Nanobody design against a beta-galactosidase C-terminal domain

This site poses a mixed chemical problem. Exposed leucine, valine and phenylalanine side chains lie along beta strands, close to aspartates, arginines and serines, so a binder must cover greasy surface without stranding polar groups. The target is a beta-galactosidase C-terminal domain-containing protein from Streptomyces poonensis, possibly just one domain of it, and the binder is a nanobody. Every structure and outcome here is computed, with no measured affinity behind it.

Target sequence: MHEVPRGVEVTESHTESDSFLFFLNHLDEPVTLELRRAGTDALSGRTLAGGDMVRLDAAGVLMLRSRPTTERH

Starting nanobody: QVQLVESGGGSVQPGGSLRLSCVVSGYTSSIQLIGWFRQVPGKGLEWVSGILPRTGNTYYADSVKGRFTISQDNAKNTVYLQMNSLKPEDTAMYYCAAATLGPSGGVRFAYWGKGTQVTVSS

Predicted starting complex, target first:
Amino acid sequence: MHEVPRGVEVTESHTESDSFLFFLNHLDEPVTLELRRAGTDALSGRTLAGGDMVRLDAAGVLMLRSRPTTERH
Amino acid sequence: QVQLVESGGGSVQPGGSLRLSCVVSGYTSSIQLIGWFRQVPGKGLEWVSGILPRTGNTYYADSVKGRFTISQDNAKNTVYLQMNSLKPEDTAMYYCAAATLGPSGGVRFAYWGKGTQVTVSS
């Protein structure tokens, strides 16, 4: 369960090899959230770490791909 | 400018299928992500599925995974959502939306269609 600011939708999805999180800011103003896991931004290819602060513009989106926790290392 | 026009909605019995179409026009090369969303009147908007036009990579909410398939036909500038095994809880207004880079460099859903209604009832 990911704790997110009010107005941000979070949806989690899994494949056999990846976990995927979709964050959408439904507000008409920017919001900042703290990531709870590391991963790759599927849109930019950039690597992000757990604890990173991410800013979402109004209607902004982050699609975060990560390995399942059982494959961490 | 990007414009999106949905079609293909309608009424169907549980277990039935529908295919939604989203015809995209304008500066389509600027689009980073096309998504389908749905909304029940009086409820919040829910993300359903997305496709990255450049790579063809597809993504689904767990609630529709295995039942819905997003695809694209670049020659027709159209994104499809094939909806199989429909359930009453899939009843909603379905919107397609395009996400582009915003002024601050983040990706945001800036362009929305007007929606197409899907009704699943016995």
């Amino acid at each position: 369960m990911h704790e997110v600011p009010r107005g941000v939708e979070v949806t989690e999805s899994h494949t056999e090899s990846d976990s995927f999180l979709f964050f959408l800011n439904h507000l008409d103003e920017p919001v900042t959230l703290e990531l709870r896991r590391a991963g790759t931004d599927a849109l930019s290819g950039r690597t992000l770490a757990g604890g990173d602060m991410v800013r979402l513009d109004a209607a902004g989106v982050l699609m975060l791909r990560s390995r399942p926790t059982t494959e961490r290392h | 400018q990007v414009q999106l026009v949905e079609s293909g909605g309608g009424s169907v019995q549980p277990g039935g299928s529908l295919r939604l179409s989203c015809v995209v026009s304008g500066y389509t090369s600027s689009i980073q992500l096309i998504g389908w969303f749905r909304q029940v009147p009086g409820k919040g908007l829910e993300w359903v599925s997305g496709i990255l036009p450049r790579t063809g990579n597809t993504y689904y909410a767990d609630s529709v995974k295995g039942r819905f398939t997003i695809s694209q036909d670049n020659a027709k500038n159209t994104v499809y959502l094939q909806m199989n095994s429909l359930k009453p809880e899939d009843t909603a207004m379905y919107y397609c939306a395009a996400a582009t880079l915003g002024p601050s460099g983040g990706v945001r859903f800036a362009y929305w269609g007007k929606g197409t209604q899907v009704t699943v009832s016995s």

Numbering is sequential along each chain and follows no antibody scheme. Mutations are always in the binder, and each variant is built on and compared with the current lead, initially the starting design.

In that design, CDR3 makes backbone hydrogen bonds from V107 to target V61 and from F109 to target A59. Framework residues F37 and W47 join Y59 of CDR2 in covering target F20, F22, L24 and M63.

1. In silico, L52→V + V107→D should lower affinity sharply. In the lead, L52 of CDR2 rests on target L43, and V107 lies against target L43 and V61. The variant finds no reliable pose, so its contacts are unknown. A carboxylate between those hydrocarbon side chains would plausibly lose water without gaining a partner.

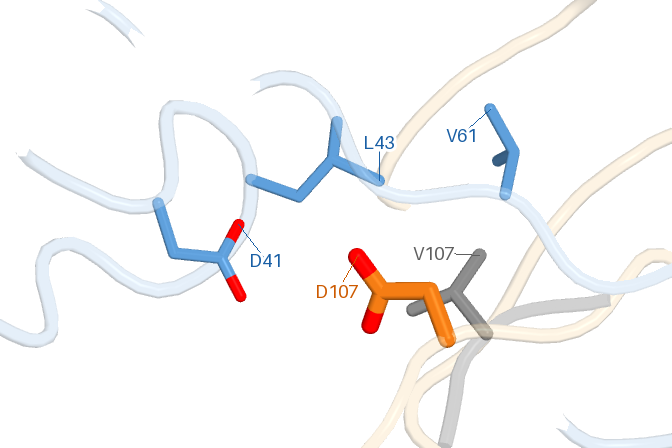
V107→D near target D41, L43 and V61, with the old side chain gray, the new one orange and target residues blue. Dashes in these pictures mark polar contacts in a single prediction; the discussion ignores those that don't recur across predictions.

2. The R108→Y + F109→Y mutant looks like a step backward in the prediction. R108 only skims the target from D57 to V61, whereas F109 sits on target F22, L24 and V61. No dependable complex emerges. An added hydroxyl may suit that oily patch poorly, though losing a positive charge near target D57 could also matter.

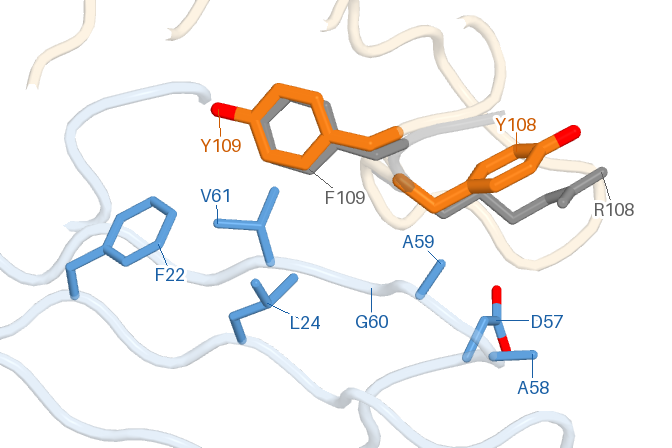
F109→Y and R108→Y beside target F22, L24 and D57 through V61.

3. Given Q32→Y + V107→F, the model would expect greatly diminished binding. Q32 of CDR1 grazes target L43, which V107 also contacts. Two new rings might crowd that leucine, but without a trustworthy pose neither can be singled out.

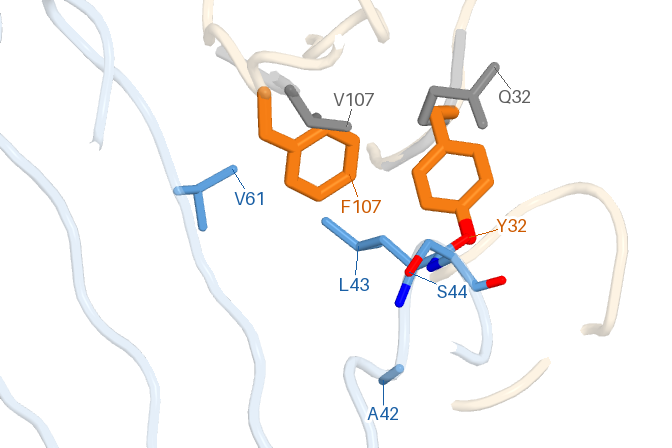
V107→F and Q32→Y laid onto the lead's pose, near target A42, L43, S44 and V61.

4. Following Y59→G + R108→M, the target is predicted to be bound far worse than by the current lead. The variant cannot be placed with confidence. Glycine removes the ring covering target F20 and M63, which seems a greater loss than the light contacts of R108.

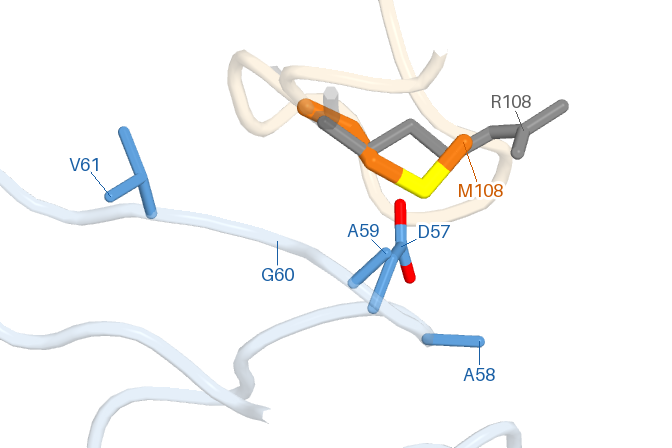
R108→M beside target D57 through V61.

5. For the L52→I + F109→E variant, the modelled interface binds far worse. Isoleucine keeps a hydrocarbon available for target L43, while glutamate puts a charge where a ring met target F22, L24 and V61. The latter is the likelier reason that no clear pose forms.

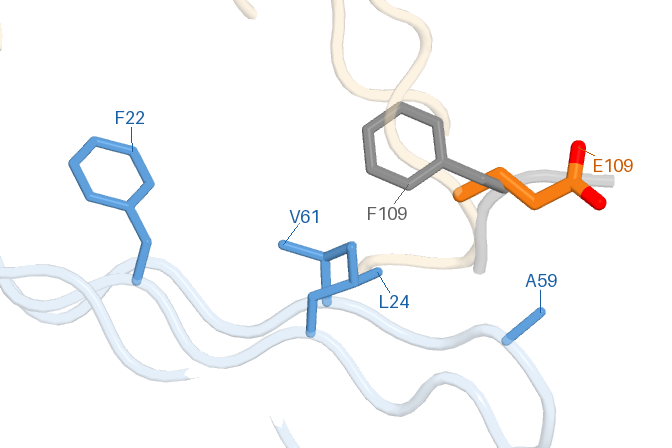
F109→E near target F22, L24, A59 and V61.

6. In silico, N57→H + V107→E should weaken binding severely. Binder N57 in CDR2 hardly reaches target R65, so it has little contact to lose. As in variant 1, an acid replaces the valine facing target L43 and V61 and the pose becomes uncertain, suggesting that negative charge is unwelcome here.

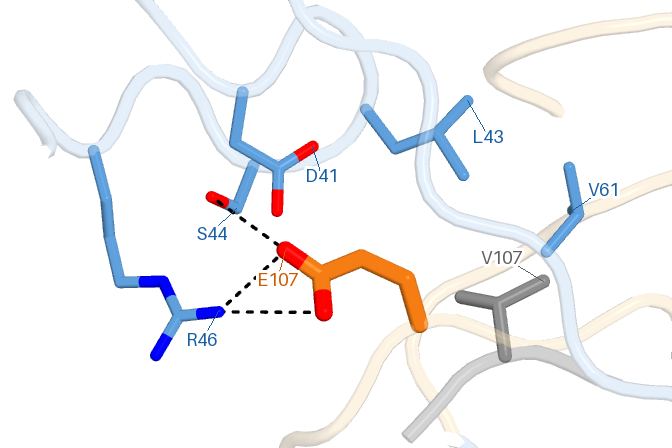
V107→E near target D41, L43, S44, R46 and V61.

7. The G106→L + V107→F mutant looks like an improvement in the model. G106 only brushed target D57, but leucine lies against target R46, whose long stem offers nonpolar surface. F107 keeps the backbone bond to target V61 and now packs against target L43 and S44. Binder S104 gains a hydrogen bond to the target R55 backbone, while the framework gives up contacts with target H26 and F20 and a hydrogen bond to target S13. Since F107 also appeared in variant 3, either it needs L106 or Y32 was the trouble there. This pair becomes the current lead.

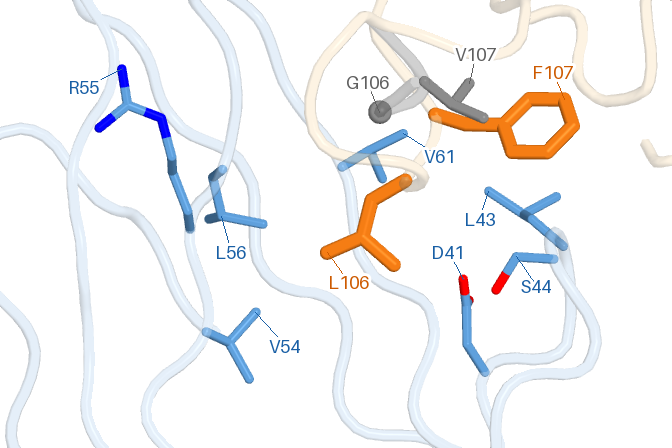
V107→F and G106→L among target D41, L43, S44, V54, R55, L56 and V61.

8. Given Q32→R + L52→V, the model would expect essentially unaltered binding. Arginine reaches target L43 more fully than glutamine did, while the shorter valine draws away from it. The effects may cancel, and neither mutation is kept. Tolerance of V52 here points further toward the aspartate in variant 1.

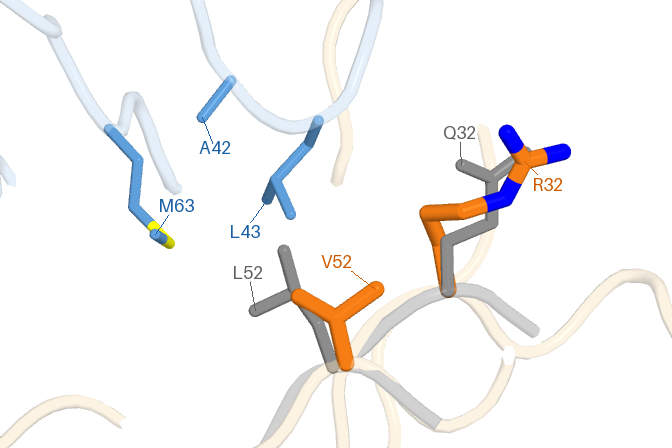
L52→V and Q32→R around target A42, L43 and M63.

9. Following S104→D + L106→N, predicted binding falls far below that of the current lead, with no settled pose. S104 hydrogen-bonds to target D57 and the R55 backbone. Aspartate could repel that acid, and asparagine offers less nonpolar surface to target R46 than leucine does.

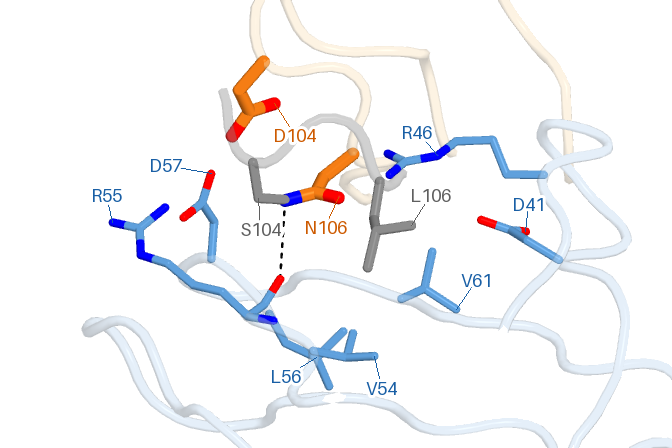
L106→N and S104→D near target D41, R46, V54 through D57, and V61.

10. For the S104→G + F109→M variant, the computed interface is much weaker. Glycine removes the serine hydroxyl, and methionine replaces the rigid ring on target L24 and V61 with a flexible chain. Either could explain why the complex is no longer well defined.

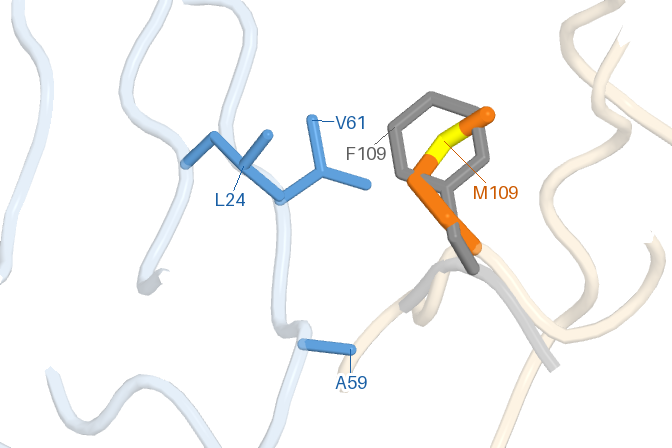
F109→M beside target L24, A59 and V61.

11. In silico, P103→Y + L106→G should cut affinity heavily. P103 rests on target D57 and may stiffen CDR3, while L106 covers target R46. The starting design held a pose with G106, so the lack of one here suggests a cost from Y103, or from leaving F107 without its leucine neighbor.

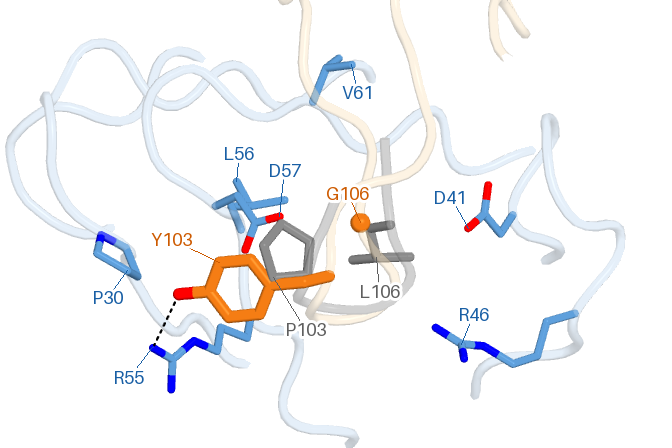
L106→G and P103→Y near target P30, D41, R46, R55 through D57, and V61.

12. The L52→Y + Y59→M mutant looks like a wash in the prediction. Y52 keeps target L43 and adds M63, while M59 keeps target M63 and trades F20 for S13 and F22. Nearby, binder L33 shifts from target M63 to F22 and binder N57 picks up target F20, but S104 loses its bond to the target R55 backbone. This face seems to accept more than one packing arrangement. The lead stands.

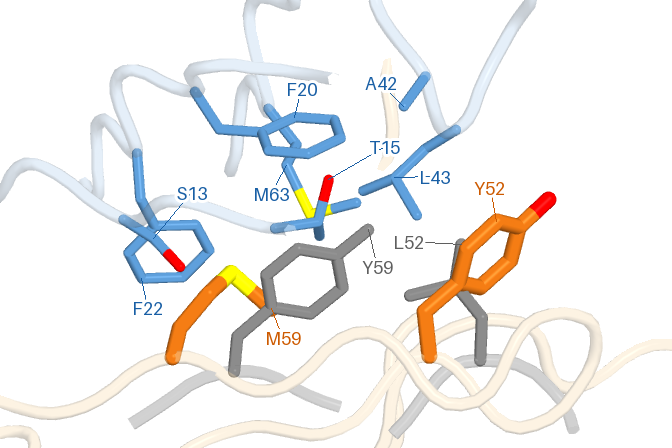
Y59→M and L52→Y among target S13, T15, F20, F22, A42, L43 and M63.

13. Given L52→F + G105→W, the model would expect much poorer binding, and it finds no convincing pose. A ring at 52, facing target L43, was tolerated in variant 12, which casts suspicion on the tryptophan. G105 passes target S44 and R46, where the loop may need glycine's small size or backbone freedom.

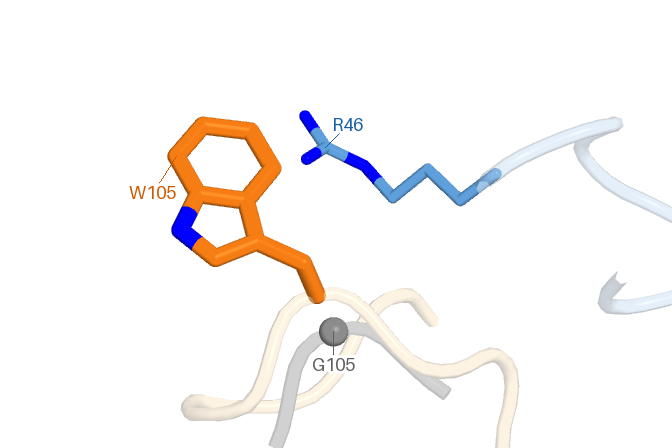
G105→W beside target R46.

14. Following F107→I + F109→M, the target is expected to be held far more weakly than by the current lead. Both replacements are hydrophobic, yet the pose is unreliable once the rings on target L43 and S44 and on L24 and V61 are gone. Shape probably matters as well as greasiness.

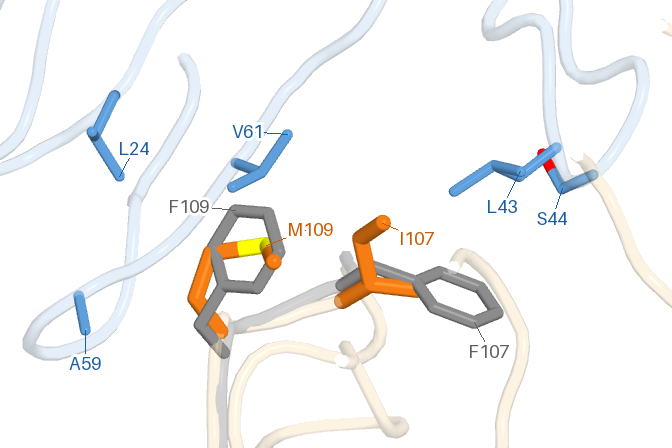
F107→I and F109→M near target L24, L43, S44, A59 and V61.

15. For the L106→T + F107→L variant, the predicted interface binds far worse. Both side chains shrink, offering less to target R46, L43 and S44, and no firm pose results. Size alone is an incomplete explanation, because the starting design held a pose with smaller residues still.

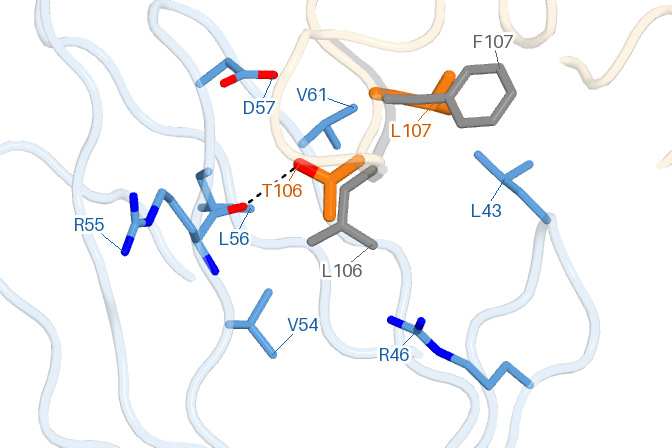
L106→T and F107→L near target L43, R46, V54 through D57, and V61.

16. In silico, Q32→R + T55→D should raise affinity. R32 again turns a glancing touch on target L43 into packing, this time with L52 intact. Binder position 55 in CDR2 makes no lasting target contact before or after, so contacts cannot explain any contribution from the aspartate. Neither mutation is isolated, and both pass into the current lead.

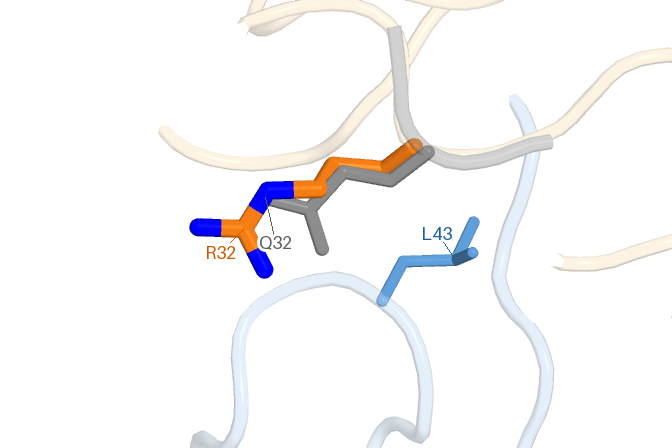
Q32→R beside target L43.

17. The S104→H + L106→W mutant looks about even with the lead in the model. H104 still hydrogen-bonds to target R55 and D57 and also packs against P30. Where L106 by now only grazes its surroundings, tryptophan settles on target D41, R46, L48, V54, R55 and L62. There is evidently room for a ring, though the contacts do not show why it brings no net gain. Neither change is kept.

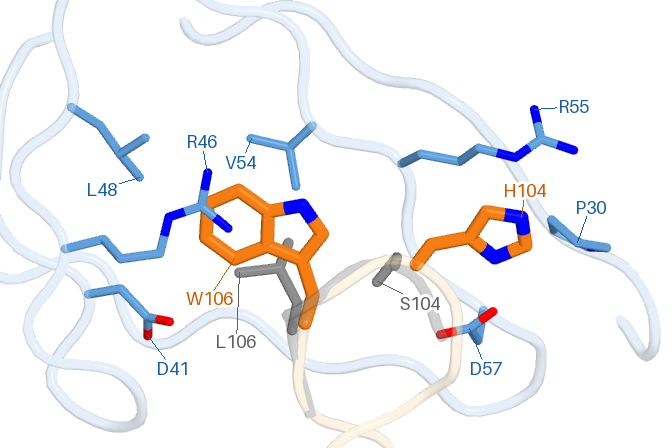
L106→W and S104→H among target P30, D41, R46, L48, V54, R55 and D57.

18. Given R32→Q + G105→Y, the model would expect binding to drop steeply. The reversion gives up arginine's packing on target L43, but earlier leads held a pose with Q32 and this variant does not. As in variant 13, a ring in place of the glycine near target S44 and R46 is the likelier cause.

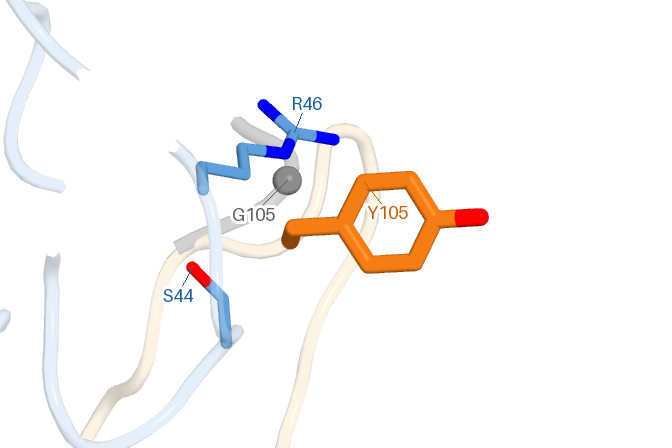
G105→Y laid onto the lead's pose, near target S44 and R46.

19. Following Y59→H + L106→Y, the target is predicted to be bound better than by the current lead. H59 preserves the packing on target F20 and M63 and adds a hydrogen bond to target S13. Y106 replaces leucine's loose touches with packing on target R46, V54, L56 and L62, a largely nonpolar surface suited to a ring. Either or both may account for the gain, and both are kept.

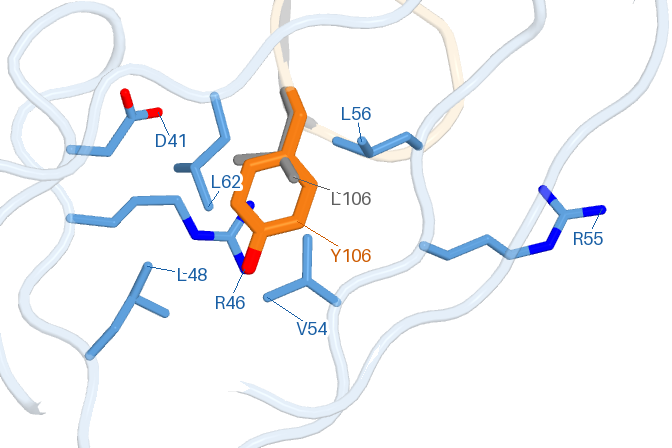
L106→Y among target D41, R46, L48, V54, R55, L56 and L62.

Variant 19 is the best design overall, carrying Q32→R + T55→D + Y59→H + G106→Y + V107→F relative to the start. Its predicted binding is far better than the starting design's, although the modelled interface is only moderately certain.

Final nanobody: QVQLVESGGGSVQPGGSLRLSCVVSGYTSSIRLIGWFRQVPGKGLEWVSGILPRDGNTHYADSVKGRFTISQDNAKNTVYLQMNSLKPEDTAMYYCAAATLGPSGYFRFAYWGKGTQVTVSS

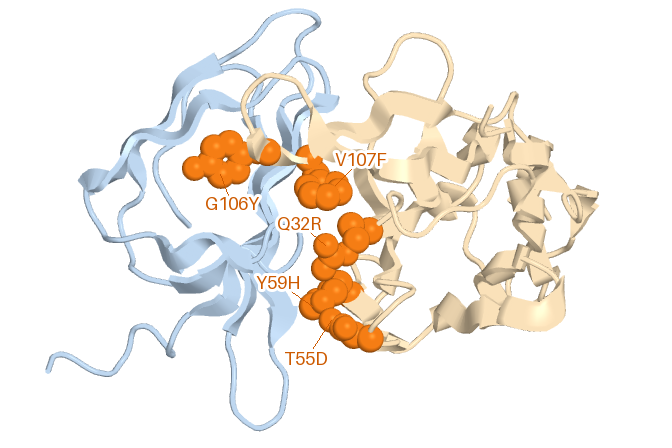
The final complex, with the target pale blue, the binder pale orange and side chains that differ from the start as orange spheres.

The predictions favor a binder whose CDR3 bonds to the backbone of target A59 and V61 and lays rings on the surrounding surface: F109 on target F22, L24 and V61, F107 on target L43 and S44, and Y106 on target R46, V54, L56 and L62. Ahead of these they favor P103, a hydrogen-bonding serine or histidine at 104 for target R55 and D57, and glycine at 105.

Outside CDR3, the favored arrangement has R32 hydrogen-bonding to the target L43 backbone, L33 and L52 covering target L43 and M63, and H59 bridging target F20, M63 and S13. Framework F37 and W47 cover target L24, T11 and F22. Position 52 appears fairly forgiving.

The changes to avoid are acids at binder 104, 107 or 109, rings at 103 or 105, small polar residues at 106, glycine at 59 and replacement of either CDR3 phenylalanine. Because every variant pairs mutations, these single-position preferences remain inferences from the predictions.